# A nanobody against a putative transcriptional regulator from Nonomuraea

An arginine stands at the end of a helix in this target, a putative transcriptional regulator from Nonomuraea, just before the chain turns into an acidic loop. The designs described here were variants of a 115-residue nanobody.

Target sequence, possibly one domain of the protein: MSSDQPEPVVPRWTFLTHHARVLLEIARDPEARVRDVAAGIGITERTVQTIVKDLHEAGYLTRERIGRRNHYKLNPDQHFRYPTEADMPVRRLIDMFAERDLHNSP

Starting nanobody: EVQLVESGGGLVQAGESLRLSCAASGSFWVDITHGWYRQPPGKQREGVAAIYLNELGLYAESVKGRFAISKANAKNTVYLQMNSLRPEDTAVYYCKVFMTTADYWGQGTQVTVSS

Predicted structure:
Amino acid sequence: MSSDQPEPVVPRWTFLTHHARVLLEIARDPEARVRDVAAGIGITERTVQTIVKDLHEAGYLTRERIGRRNHYKLNPDQHFRYPTEADMPVRRLIDMFAERDLHNSP
Amino acid sequence: EVQLVESGGGLVQAGESLRLSCAASGSFWVDITHGWYRQPPGKQREGVAAIYLNELGLYAESVKGRFAISKANAKNTVYLQMNSLRPEDTAVYYCKVFMTTADYWGQGTQVTVSS
């Protein structure tokens, strides 16, 4: 690219939503802080909190306080919401990225 | 600060079994994803097994059917049961936890399988 672009180019679209990204990070670390999830994805803390609320209301997770920490409990057997994939549990998505994590050795 | 302590390594003959343990400091890490990795002599570190959601075990193809990962929640400890060991399983084995801010590694335990 030869021109002076003021900002880095971001893809116009991606296959995953931020809801999926938040779910996946919480599956890796059920004690993840909102601040750290937000920084890792590159979105605001308020957006992460909204997504966690959406996931809770849809039955994908609950939040508990254990001592001074929040702890998430996921329901990976809850199915996808859109009709074309509603017969599959979100565990399938979580497993795919867990396998990637296993094979990535930084 | 996180500390992971592996134990259970040693020298064994091919076909024998070993059980590795990974104890985490404190009790608050029971539900965090744990993985086992190994570094064979002269090779890069490679993934061996991981446990997600306290119940899902994932395995490298080379160890499927021989190795099993499990958790003892009351002890804040993750295990790797290694059966039917082969000389190519010789490596330093590392425990890893997946934190949002960083991954943490243990110091490793040596497993040597003689033919």

All structures and changes in binding came from a prediction model, and none was measured in the laboratory. Residues are numbered sequentially along each chain, not by an antibody scheme. Each round edited the running best, initially the starting nanobody, and was compared with it.

## The nanobody's three binding loops

Round 1 changed Tyr52 to Ser in CDR2 and Thr100 to Arg in CDR3. The starting design had no confidently modelled placement on the target, so neither old residue had known partners. The variant was a poorer predicted binder. Its placement was also uncertain, leaving no contacts to explain the result.

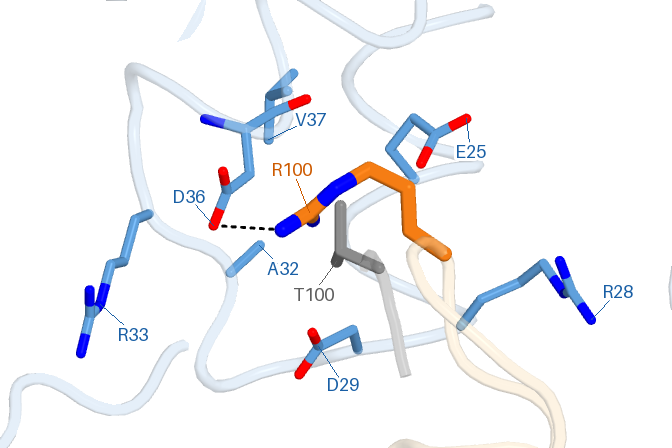
Thr100 to Arg near target Arg28, Asp29 and Asp36, with the old side chain gray, the new one orange and target residues blue. Throughout, dashed lines are the polar contacts of just the one model drawn; the text follows the consensus of the predictions, so the two can differ.

Round 2 combined Phe28 to Thr in CDR1 with Leu53 to Ala in CDR2, again at positions without assigned contacts. The design was predicted to bind worse. Both edits removed hydrophobic surface, but with no reliable complex that remained only a possible cause.

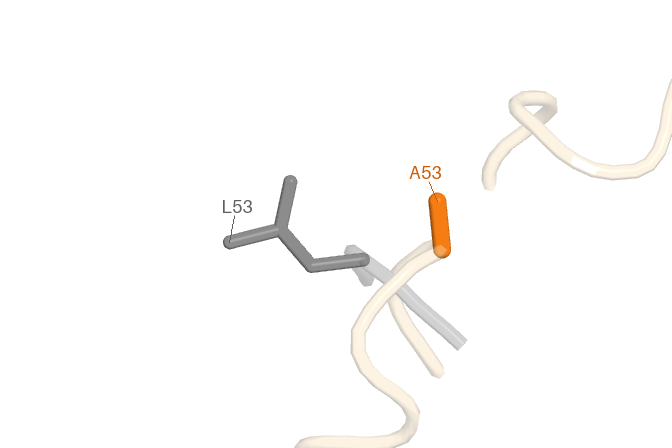
Leu53 to Ala, with the old binder overlaid on the new pose and no target residue near enough to draw.

In round 3 the sole edit was Tyr52 to Trp, and the tyrosine's partners were still unknown. A poorer predicted binder resulted. In this background, the larger ring did not settle the nanobody on the target.

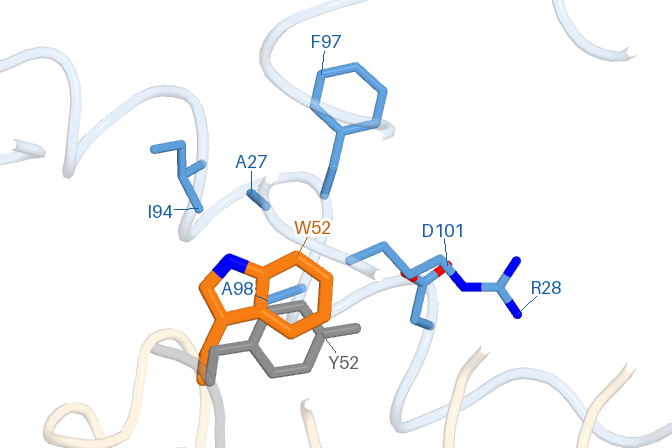
Tyr52 to Trp beside target Arg28, Ala98 and Asp101.

Round 4 paired Leu53 to Ala with Leu58 to Ile, replacing CDR2 leucines that had no established contacts. This variant was predicted to bind worse, and its position remained too uncertain to suggest why.

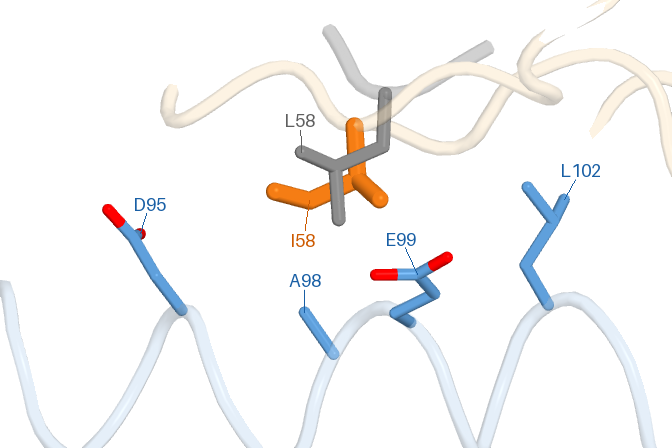
Leu58 to Ile near target Asp95, Ala98, Glu99 and Leu102.

Round 5 changed Phe28 to Thr and, in CDR3, Phe98 to Arg. Neither ring had a known partner. The outcome was a poorer predicted binder, without a dependable structure, and the starting design remained the running best.

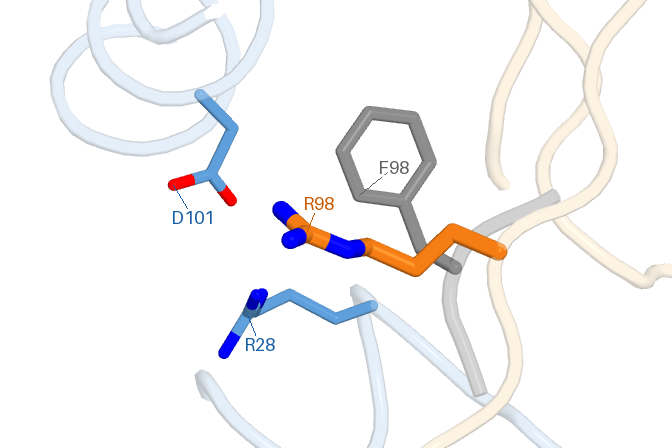
Phe98 to Arg beside target Arg28 and Asp101.

Round 6 made one edit in CDR1, Thr33 to Asn, where the threonine had no assignable contacts. The nanobody was predicted to bind better and became the running best. It now had a defined position, with Asn33 hydrogen bonded to the backbone of target Ala27 and Arg28. Carbonyls at the end of a helix often lack partners within it, and the asparagine amide, reaching farther than a threonine hydroxyl, probably suited them.

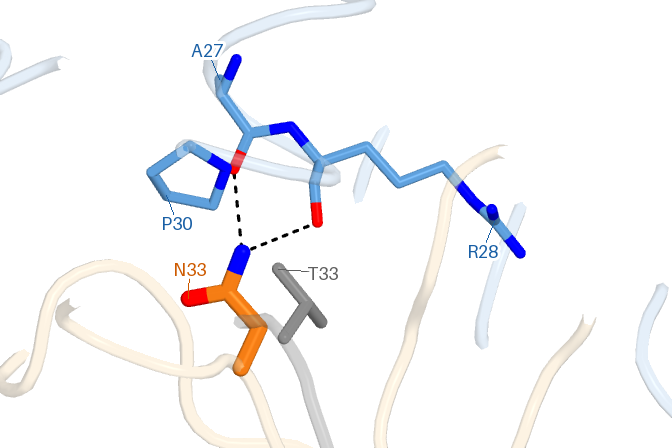
Thr33 to Asn beside target Ala27, Arg28 and Pro30.

## CDR1 and CDR2 along the target's helices and strands

Round 7 changed Phe28 to Met and Leu56 to Ile. The phenylalanine had grazed target Glu31, while the leucine had rested against target Asp95. Predicted binding was essentially unchanged, and the edits were dropped. Neither new side chain held a lasting contact. Elsewhere, binder Glu55 gained a salt bridge to target Arg91, and at target Ser105 a hydrogen bond from the binder's Arg45 backbone replaced packing by its Tyr37. These gains and losses may have balanced.

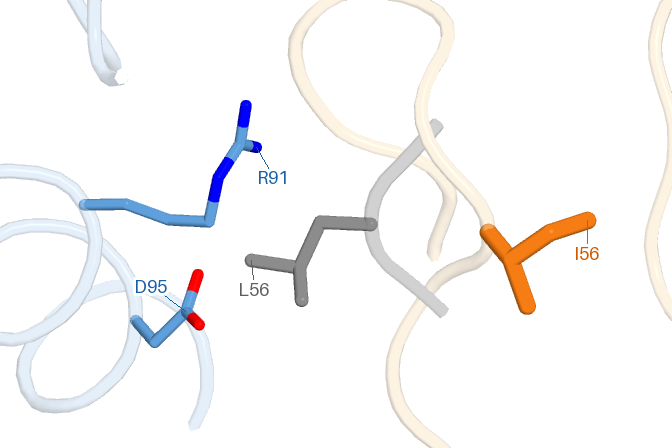
Leu56 to Ile near target Arg91 and Asp95.

Round 8 combined Asp31 to Leu with Tyr52 to Gly. The aspartate had brushed target Pro30 and His71; the tyrosine had packed against target Ala98 and hydrogen bonded to target Asp101. The variant was predicted to bind far worse and lost its defined placement. Removing the ring and making CDR2 more flexible was the likelier cause, although the edits were not separated.

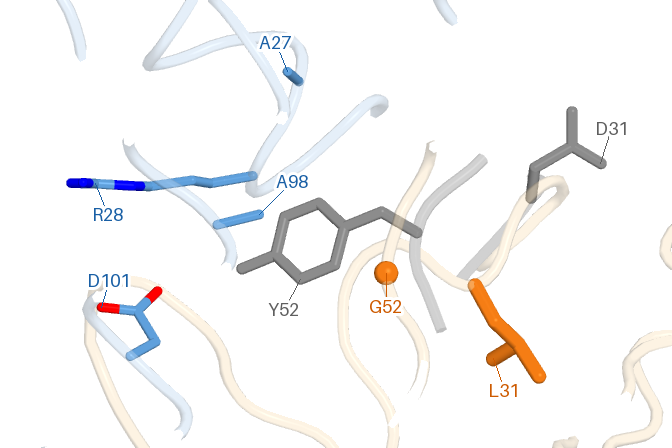
Tyr52 to Gly and Asp31 to Leu, with target Ala27, Arg28, Ala98 and Asp101.

Round 9 tested Trp29 to Ile alone. The CDR1 tryptophan had lain across target Glu64, Ile66 and His71. The design was predicted to bind about as well as the running best, which was retained. Ile29 only skimmed target Glu31, but binder Asp31 now packed against and hydrogen bonded to target His71. This neighbour may have compensated for the missing indole.

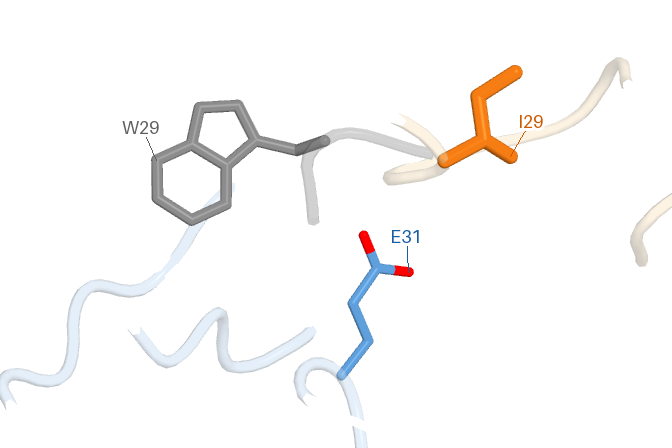
Trp29 to Ile near target Glu31, with the old binder overlaid on the new pose.

Round 10 brought Ile32 to Leu together with Tyr52 to Trp. The isoleucine had no persistent partner, and the tyrosine touched target Ala98 and Asp101. The pair made a better predicted binder and was carried forward. Leu32 packed against target Glu31, while Trp52 exchanged the tyrosine's hydrogen bond for broader packing on target Arg28, Ala98 and Asp101. Binder Glu55 gained the salt bridge to target Arg91, and binder Tyr37 left target Ser105.

A wide indole could plausibly span the neighbouring helices. Tryptophan alone had been unfavourable in round 3, however, so any benefit presumably depended on Asn33, Leu32 or both.

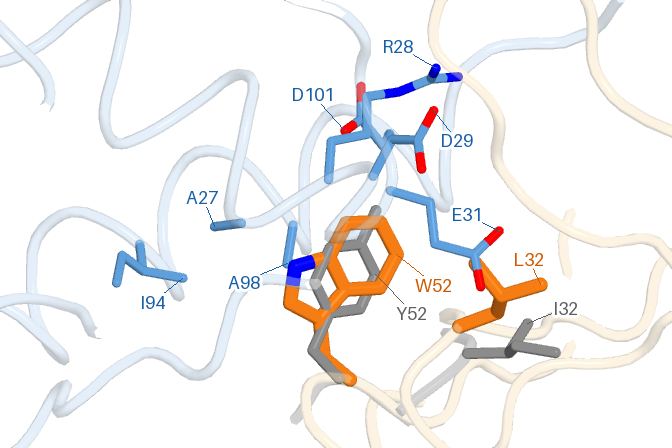
Tyr52 to Trp and Ile32 to Leu, with target Arg28, Glu31, Ala98 and Asp101.

Round 11 changed Asn33 to Arg, replacing the amide bonded to the backbone of target Ala27 and Arg28. The result was a far poorer predicted binder that could no longer be placed with confidence. Arginine also donates hydrogen bonds, but it was probably too long here and may have been repelled by target Arg28. Together with the original threonine, it suggested a narrow requirement for reach and shape.

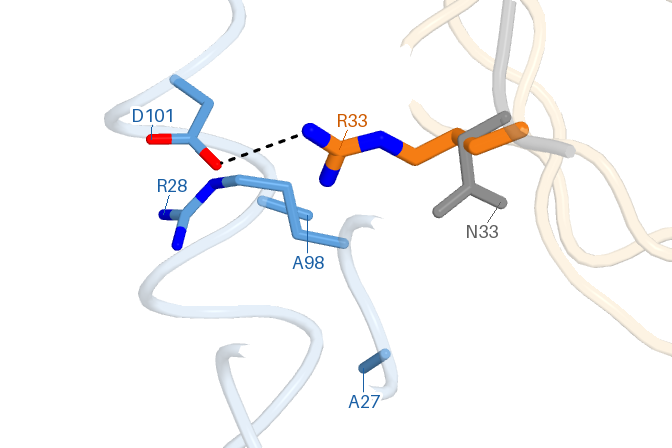
Asn33 to Arg among target Ala27, Arg28, Ala98 and Asp101.

## The acidic loop and its neighbouring surfaces

Round 12 changed Asn54 to Gln and Met99 to Lys. The asparagine had no regular contact; the methionine had packed on target Asp29, with its backbone hydrogen bonded to target Arg28. The variant was predicted to bind better and took over as the running best. Lys99 preserved those contacts and added salt bridges to target Asp29 and Glu31, despite lying near the positive target Arg69. Gln54 remained unengaged. Charge pairing with the acidic loop was therefore the likely explanation, though lysine was not tested alone.

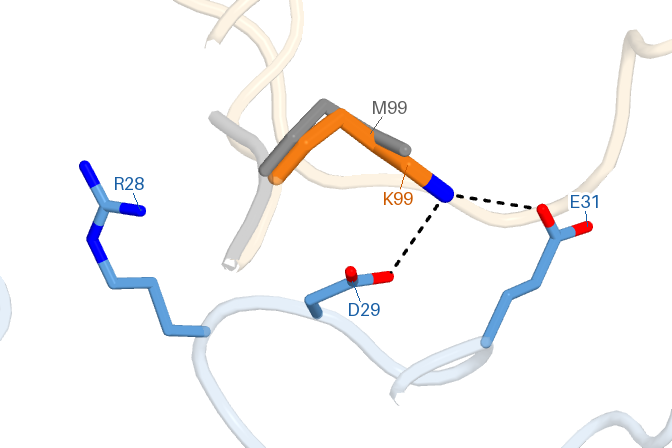
Met99 to Lys beside target Arg28, Asp29 and Glu31.

Round 13 combined Asp31 to Leu with Ala102 to Arg. The aspartate had been packing against target His71, and the CDR3 alanine had no stable partner. A better predicted binder emerged, and both edits were kept. Leu31 lay against target Ile66, binder Phe28 gained contact with target Gly67, and binder Leu53 with target Ala27. Hydrophobic pairing with the strand's isoleucine may have helped. Arg102 made no lasting contact, although its charge could have contributed at a distance. The result also pointed to glycine as the main liability in round 8.

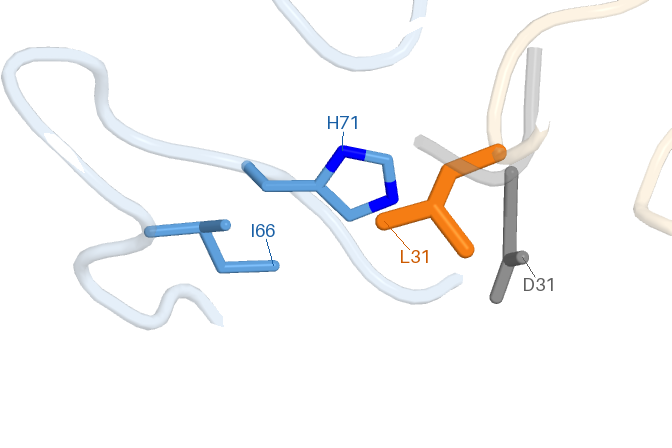
Asp31 to Leu near target Ile66 and His71.

Round 14 changed Leu53 to Ala and Thr100 to Gly. The leucine had nestled against target Ala27, Pro76 and Ile94. The threonine had packed on target Asp29 and Asp36, hydrogen bonding to Asp29 through both backbone and side chain. This design was predicted to bind far worse. Ala53 lost steady contact, and Gly100 kept only the backbone bond. Binder Glu55 also parted from target Arg91, and binder Leu58 from target Glu99. Losing either the hydrophobic fit or the hydroxyl could have been costly, and their shares could not be distinguished.

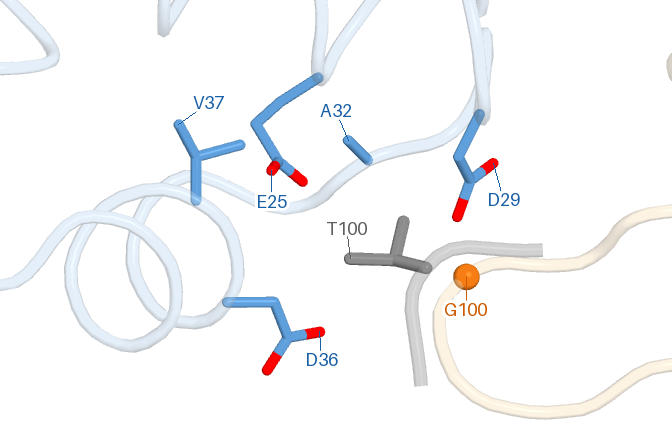
Thr100 to Gly near target Asp29, Ala32, Asp36 and Val37.

Round 15 paired Leu56 to Ser with Phe98 to Glu. The leucine had lightly touched target Asp95, whereas the ring had packed against target Arg28 and Asp101. The variant was a far poorer predicted binder. Ser56 had no steady partner. Glu98 still packed on both target residues and formed a salt bridge to Arg28, but brought its negative charge close to Asp101. A new backbone hydrogen bond from binder Thr100 to target Arg28 did not make up the loss.

Between opposite charges, a neutral ring may fit better than either an acid or a base. That reading was consistent with the arginine in round 5, though neither edit at position 98 was isolated.

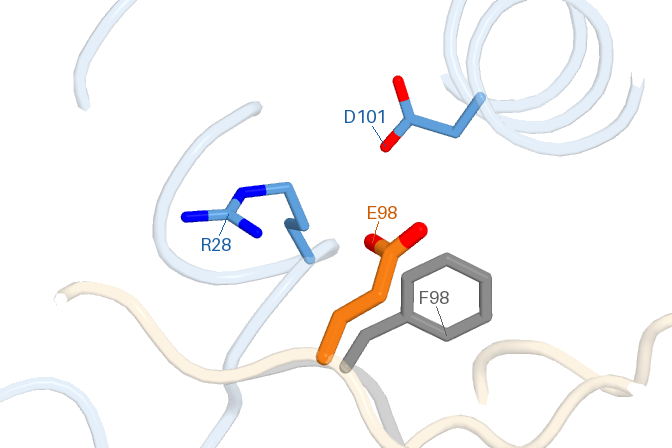
Phe98 to Glu beside target Arg28 and Asp101.

Round 16 changed Leu56 to Ile and Leu58 to Phe. Leu56 had just reached target Asp95, and Leu58 had packed on target Ala98 and Glu99. The design was neither a better nor a poorer predicted binder, so the running best stood. Ile56 met target Arg91, and Phe58 extended the leucine's packing to target Asp95. More hydrophobic bulk on this largely charged helix face apparently offered little.

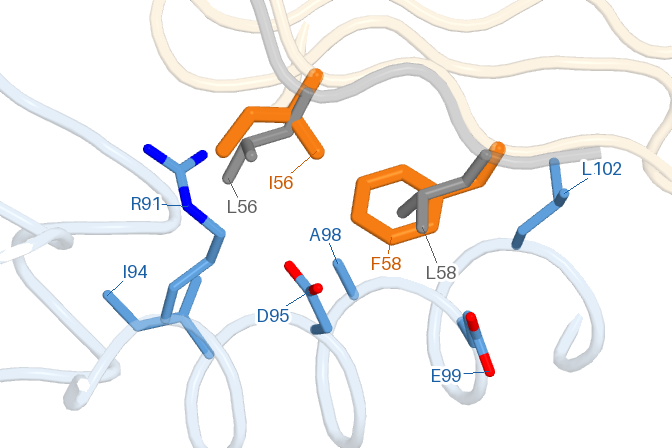
Leu58 to Phe and Leu56 to Ile along target Arg91, Asp95, Ala98 and Glu99.

## The whole interface

The best design overall came from round 13 and carried Leu31, Leu32, Asn33, Trp52, Gln54, Lys99 and Arg102. It was predicted to bind far better than the start, although confidence in its modelled interface was only moderate.

Final nanobody: EVQLVESGGGLVQAGESLRLSCAASGSFWVLLNHGWYRQPPGKQREGVAAIWLQELGLYAESVKGRFAISKANAKNTVYLQMNSLRPEDTAVYYCKVFKTTRDYWGQGTQVTVSS

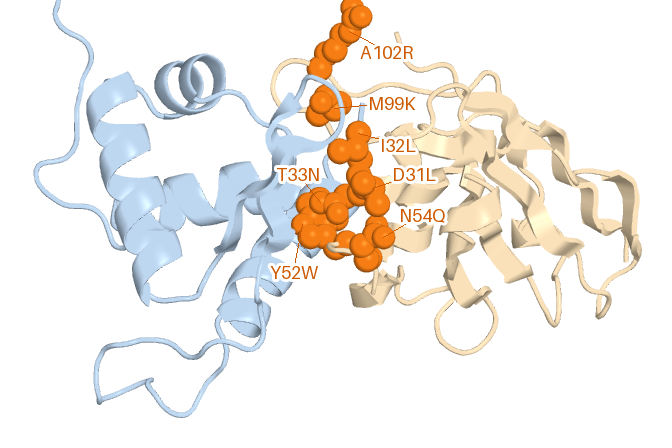
The final complex, with the target pale blue, the binder pale orange and side chains that differ from the start as orange spheres.

The predictions favored a binder organized around target Arg28. Its clearest preference was a compact amide at position 33, bonded to the backbone at the helix end. Binder Trp52 and Phe98 laid aromatic surfaces against the arginine, and binder Asp103 paired with its charge. At the acidic loop, the preferred design offered a positive side chain at 99, a small hydroxyl-bearing one at 100 and leucine at 32. Leucines at 31 and 53 met the hydrophobic patches around target Ile66 and Ile94, while binder Glu55 paired with target Arg91.

The predictions argued against arginine at 33 and, less directly because other edits accompanied them, against small residues at 52 and 53, glycine or arginine at 100 and either charge at 98. Isoleucine at 29 or 56 and phenylalanine at 58 appeared tolerated but brought no predicted advantage.